# Mutating a minibinder against cytidylate kinase from Halobacteria

The target was cytidylate kinase from Halobacteria: MATPPLITLSGPPAAGTTTCSELLSMAFGYEVVNGGDIFRDLAAERNLSVAEFTAVAESDPDIDRELDRRLEAAIDAHLTGEREPTGEGLVVESRLSGWHADGRATLSVWLDAPLEVRADRLEDRDETPAELRERERSDADRYREYYDIDIDDLSPYDLVINTGTLSADATFQAVKTAIDDVTGVEHTYREL

The starting binder had 63 residues: MEYVIIDGVKIPKEDFDQLKAAGMNEADLKQLVDFLRKHPDMPEEYKQLALDSFAERIRKRNQ

All structures and outcomes here were computed rather than measured, so every statement about binding is a prediction.

1. The first round tested F35→Y in the binder's second helix, where the phenylalanine rested against target M26. In this variant, predicted binding was far weaker than in the starting design, which remained the baseline. The tyrosine could not be assigned reliable contacts. Its added hydroxyl may have been costly to bury beside a nonpolar methionine.

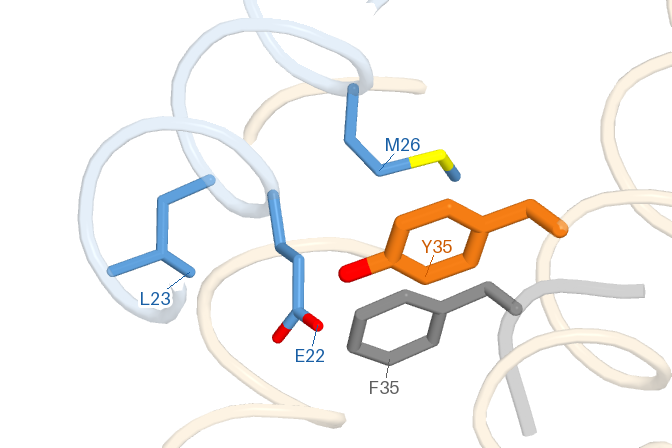
F35→Y near target E22, L23 and M26, with the old side chain in gray, the new one in orange and target residues in blue. In every panel, a dashed line is a polar contact in that particular model; only those that persist from model to model count as bonds in the text.

2. S53→L replaced a serine in the binder's third helix that touched target A27 and F172. The mutation was predicted to improve binding greatly and became the baseline. Leucine kept those neighbors and also reached target L23, although binder L49 lost contact with F172 and binder A50 with M26. A hydrocarbon side chain probably suited this hydrophobic patch better than a hydroxyl did.

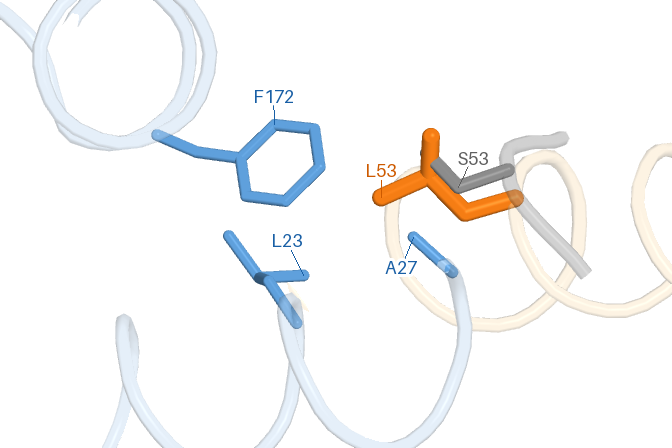
S53→L with target L23, A27 and F172.

3. F54→V changed the next binder residue, whose ring lay against target M26. In the model, the mutant looked like a large step backward and was discarded. No dependable bound arrangement emerged. Valine is short and branches close to the backbone, so it may have both fallen short of the methionine and sat poorly in the helix.

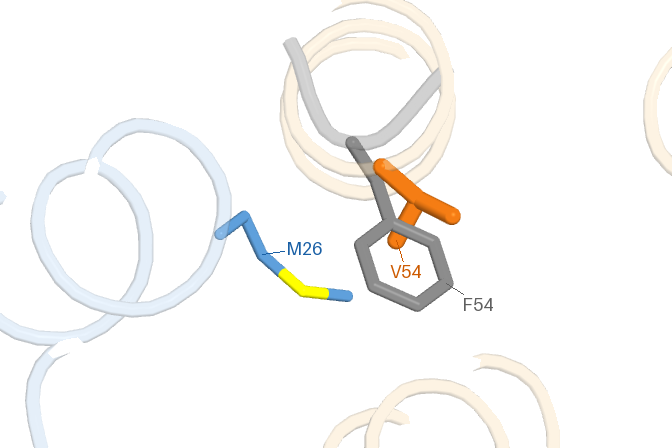
F54→V beside target M26, with the variant laid onto the earlier design's pose.

4. M42→L altered a binder loop residue that only grazed target T19. Computed binding went down relative to the baseline, and methionine was kept. Leucine brushed T19 just as lightly, so the contacts did not explain the loss.

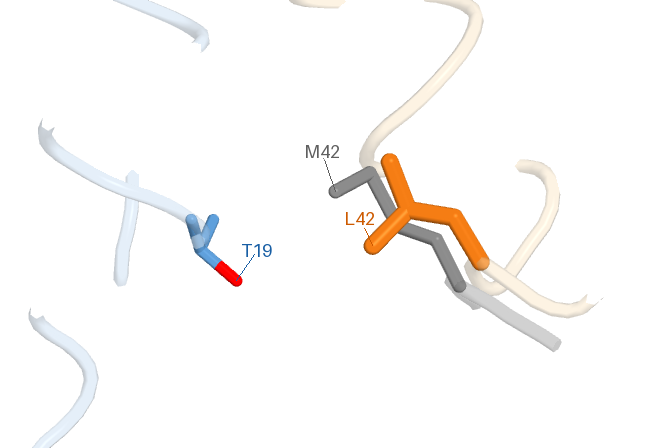
M42→L beside target T19.

5. L49→R put a positive charge in the binder's third helix, where leucine touched target L23 and D169. The variant was expected to bind far more weakly than the baseline and was set aside. Although arginine might in principle have paired with D169, the complex could not be modeled with confidence. The nonpolar contact with L23 may have mattered more than any available charge pairing.

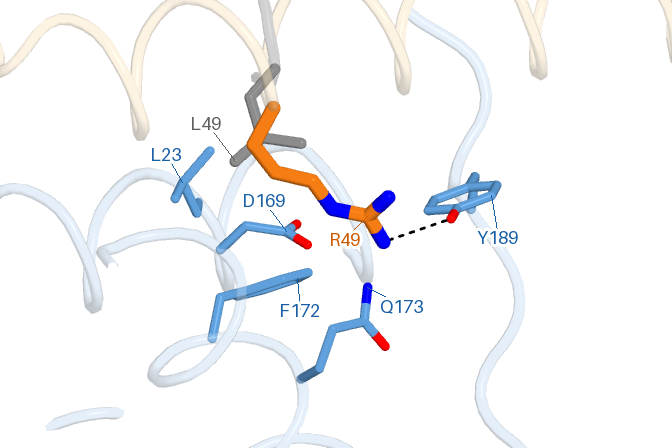
L49→R with target L23, D169, F172, Q173 and Y189.

6. L49→Q replaced the same binder leucine, next to target L23 and D169, with a neutral amide. It was predicted to impair binding severely, so leucine stayed. The binder's placement was again uncertain. Since charged and neutral polar residues had fared alike, the position probably needed a hydrophobic side chain.

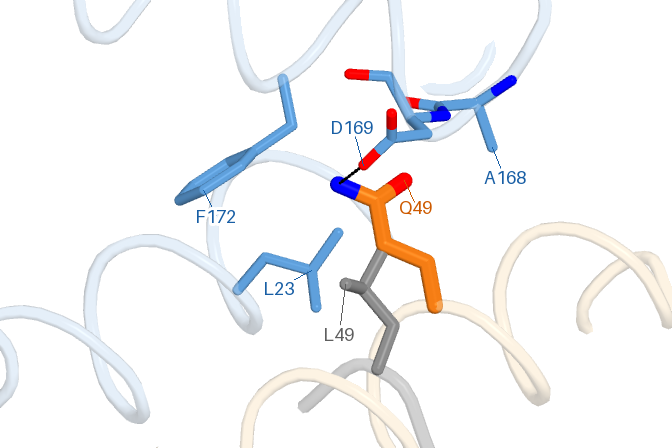
L49→Q with target L23, A168, D169 and F172.

7. H39→N changed a binder loop histidine that lay against target E22 and hydrogen-bonded to it. This mutant looked like a major setback in the prediction and was dropped. Asparagine still touched E22 but made no hydrogen bond, and the binder shifted. Binder M42 met target T19 and binder E45 reached target S167 and A168, while binder Q31 lost its contact with target M26 and its bond to the S25 side chain. The histidine's bond had probably helped hold the binder in register.

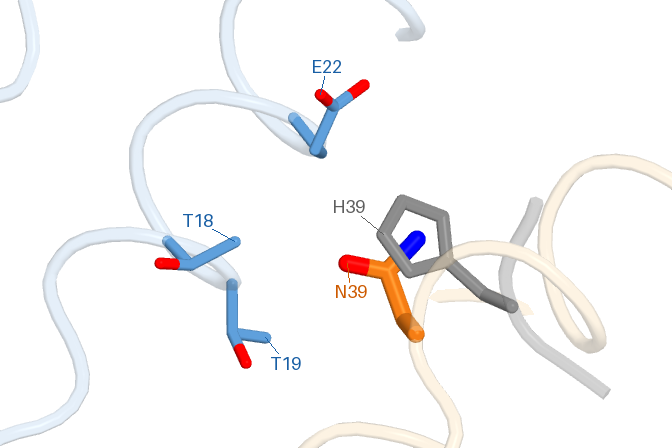
H39→N with target T18, T19 and E22.

8. R57→K altered a residue late in the binder's third helix. The arginine hydrogen-bonded to the backbone of target M26 and lay along A27, F28 and G29, where a target helix gives way to a loop. Predicted binding fell far below the baseline, and arginine was retained. The lysine variant had no trustworthy position on the target. Positive charge alone was apparently insufficient, perhaps because lysine lacks arginine's broad, flat guanidinium group.

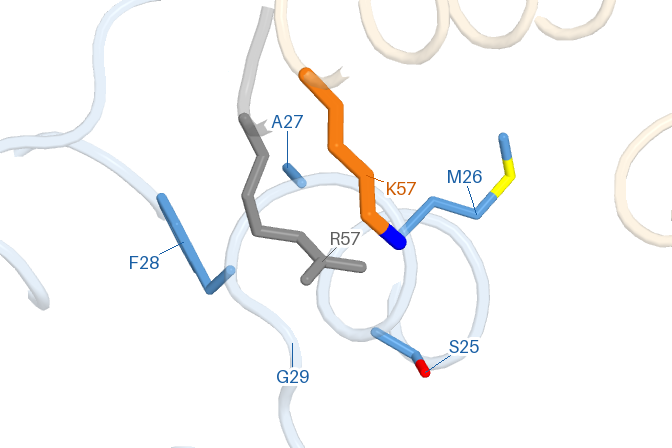
R57→K with target S25, M26, A27, F28 and G29.

9. L53→A shortened the binder leucine that touched target L23, A27 and F172. Modeled binding was about as strong as in the baseline, which stayed unchanged. Alanine still met A27 and F172, but neither it nor binder L49 touched L23, and binder K60 came near the similarly charged target K176. The gain in round 2 therefore probably owed more to replacing a polar serine with a nonpolar, helix-favoring residue than to added bulk.

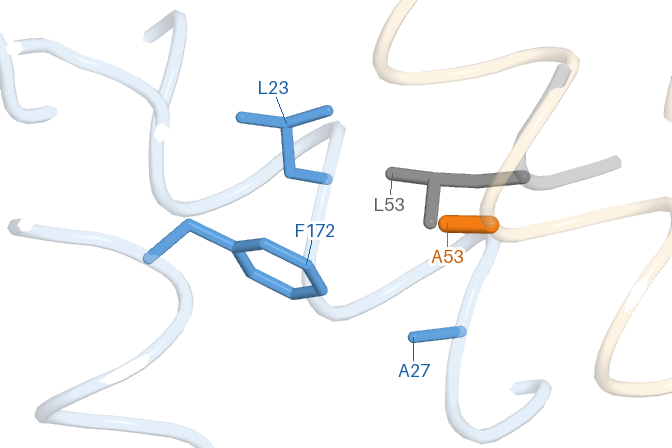
L53→A with target L23, A27 and F172.

10. F54→L returned to the binder phenylalanine that lay against target M26. The mutation was predicted to improve binding and was carried forward alongside L53. Leucine touched the same methionine, so no new partner accounted for the gain. It may have fitted more comfortably than the rigid ring while offering more reach and helix compatibility than valine.

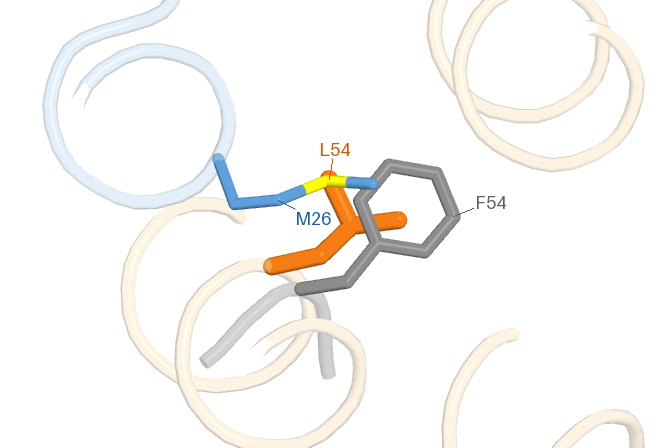
F54→L beside target M26.

11. R57→Q replaced the binder arginine that bonded to the target M26 backbone and spanned A27 to G29. The computed result looked like a large step backward, and the mutation was rejected. Glutamine preserved the hydrogen bond and the contacts with A27 and F28, but did not reach G29. The bond alone was thus unlikely to explain arginine's value, and its length, shape and charge may all have contributed.

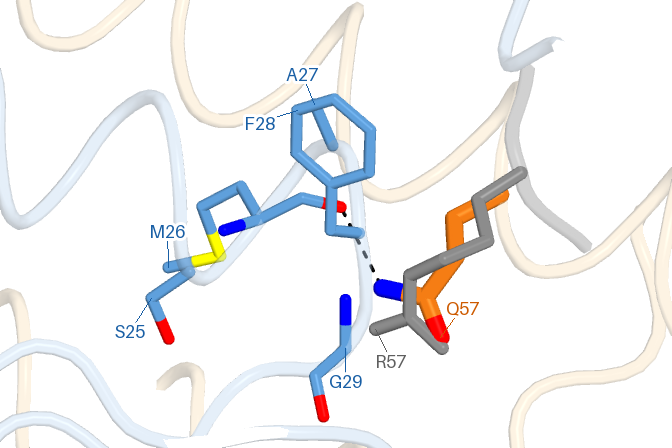
R57→Q with target S25, M26, A27, F28 and G29.

12. Q31→F changed a glutamine in the binder's second helix that touched target M26 and hydrogen-bonded to both the backbone and side chain of target S25. Predicted binding dropped sharply against the baseline, so glutamine remained. Phenylalanine lay against S25 and M26 but could not supply the hydrogen bonds. Nonpolar contact was probably a poor substitute for them at this spot.

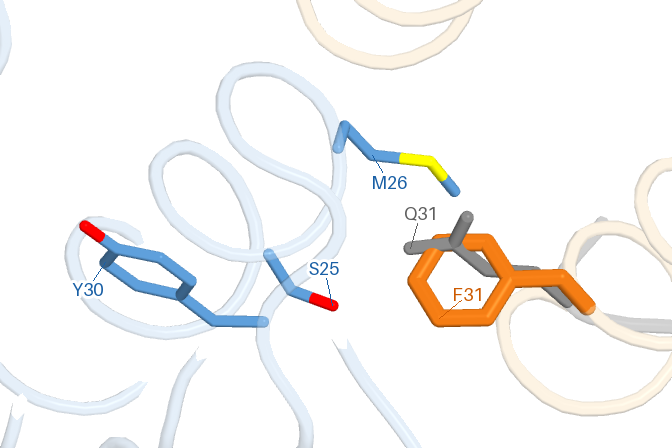
Q31→F with target S25, M26 and Y30.

13. This round combined A50→G, L54→F and K60→E in the binder's third helix. A50 lightly brushed target L23 and M26, L54 rested on M26, and K60 had no lasting target partner. The variant was predicted to bind far more weakly than the baseline, and none of the mutations was kept. The new residues had much the same contacts as the old. Elsewhere, binder M42 gained contact with target T19, but binder Q31 lost its bond to the target S25 backbone, and binder K38 lost its salt bridge with target D37 while moving away from the like charge of target R40. Reversing round 10 probably cost something, and glycine may have loosened the helix, but the effects could not be separated.

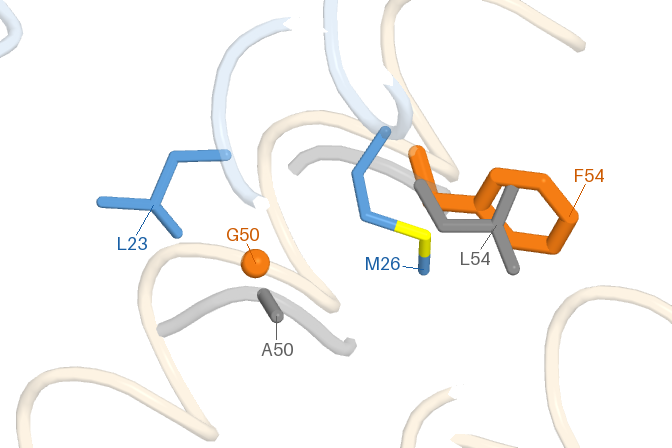
A50→G and L54→F with target L23 and M26.

14. R57→A removed most of the binder side chain that bonded to the target M26 backbone and covered A27, F28 and G29. It was expected to impair binding greatly and was not adopted. Alanine only skimmed M26 and A27 and made no hydrogen bond. A methyl group was probably too small to cover the end of the target helix.

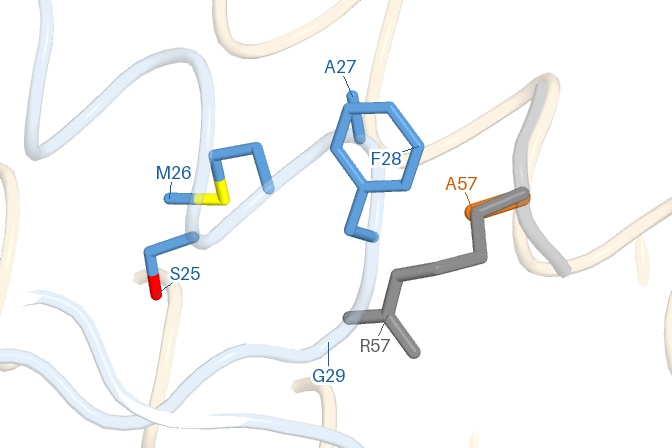
R57→A with target S25, M26, A27, F28 and G29.

15. I11→V, D15→N and Y46→D were made together. Binder I11, in the second strand, and D15, in the first helix, had no persistent target contacts, while Y46, in the third helix, touched target T19 and A168. The mutant looked like an improvement in the model and became the baseline. V11 and N15 stayed clear of the target, D46 touched T19 but no longer A168, and binder M42 settled against T19. Removing the bulky ring may have let the loop approach, but the other mutations could have acted through the binder's fold, so none could be credited alone.

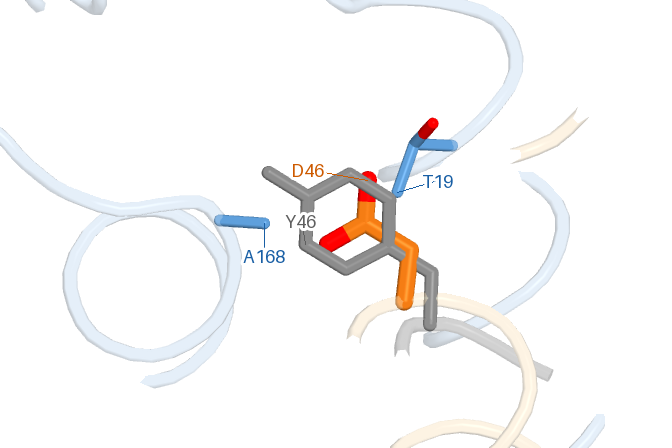
Y46→D with target T19 and A168.

16. R57→I put a branched hydrocarbon in place of the binder arginine that lay along target M26 to G29 and bonded to the M26 backbone. Computed binding was down from the baseline, and arginine stayed. Isoleucine touched only M26. Binder D46 gained a hydrogen bond to target T19 and binder L49 met target A168, but binder L53 left target A27, and binder Q31 lost its hold on target M26 and the S25 side chain. These gains apparently could not make up for the lost contacts around the end of the target helix.

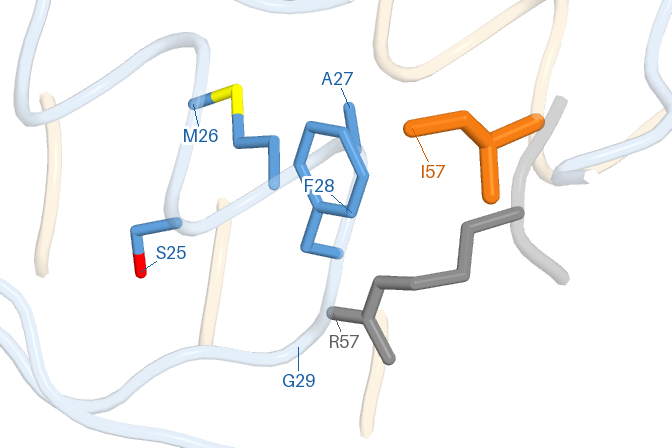
R57→I with target S25, M26, A27, F28 and G29.

17. L54→R replaced the binder leucine resting on target M26. Predicted binding was weaker than in the baseline, so leucine was kept. The new arginine still touched M26 and hydrogen-bonded to the backbone of target S25 and M26, while binder R57 gained a bond to the target F28 backbone and a salt bridge with target E88. However, binder Q31 lost contact with M26 and its bond to the S25 side chain, and binder M42 left target T19. The new polar contacts may have displaced more useful ones.

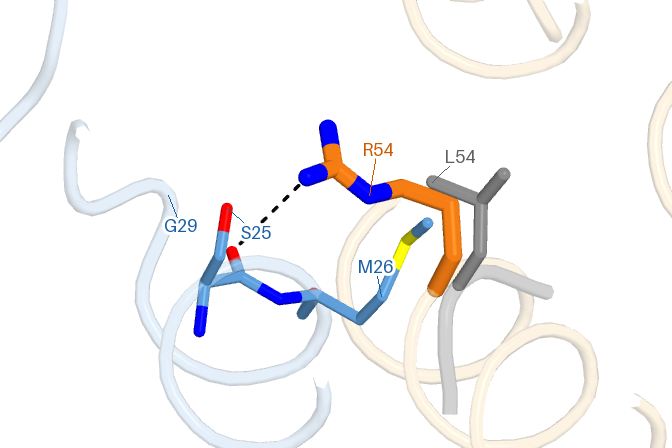
L54→R with target S25, M26 and G29.

The best design overall came from round 15 and carried I11→V, D15→N, Y46→D, S53→L and F54→L. It had a confidently modeled interface and was predicted to bind far better than the starting design.

Its sequence was: MEYVIIDGVKVPKENFDQLKAAGMNEADLKQLVDFLRKHPDMPEEDKQLALDLLAERIRKRNQ

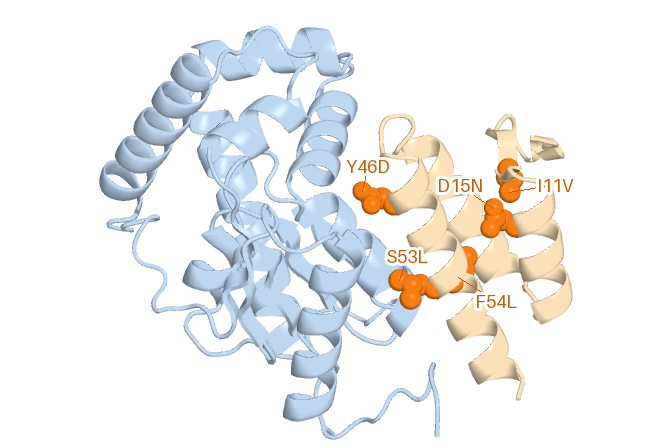
The final complex, with the target in pale blue, the binder in pale orange and the side chains that differ from the start as orange spheres.

The predictions favored a nonpolar binder surface over target L23, M26, A27 and F172. That meant phenylalanine at binder position 35, leucine at 49 and 54, and either leucine or alanine at 53. Around this patch they favored specific polar partners: binder Q31 for target S25, binder H39 for target E22, and binder R57 for the target M26 backbone and the stretch through G29. Binder K38 formed salt bridges with target E22 and D37, though its value was never tested. Near target T19, methionine was preferred to leucine at binder position 42, and aspartate at 46 was supported only as part of a combination.

The predictions argued against polar side chains at binder positions 35, 49 and 53, against valine or arginine at 54, and against trading the hydrogen bonds of Q31 or H39 for simple contact. They also favored keeping R57, since even lysine could not stand in for it.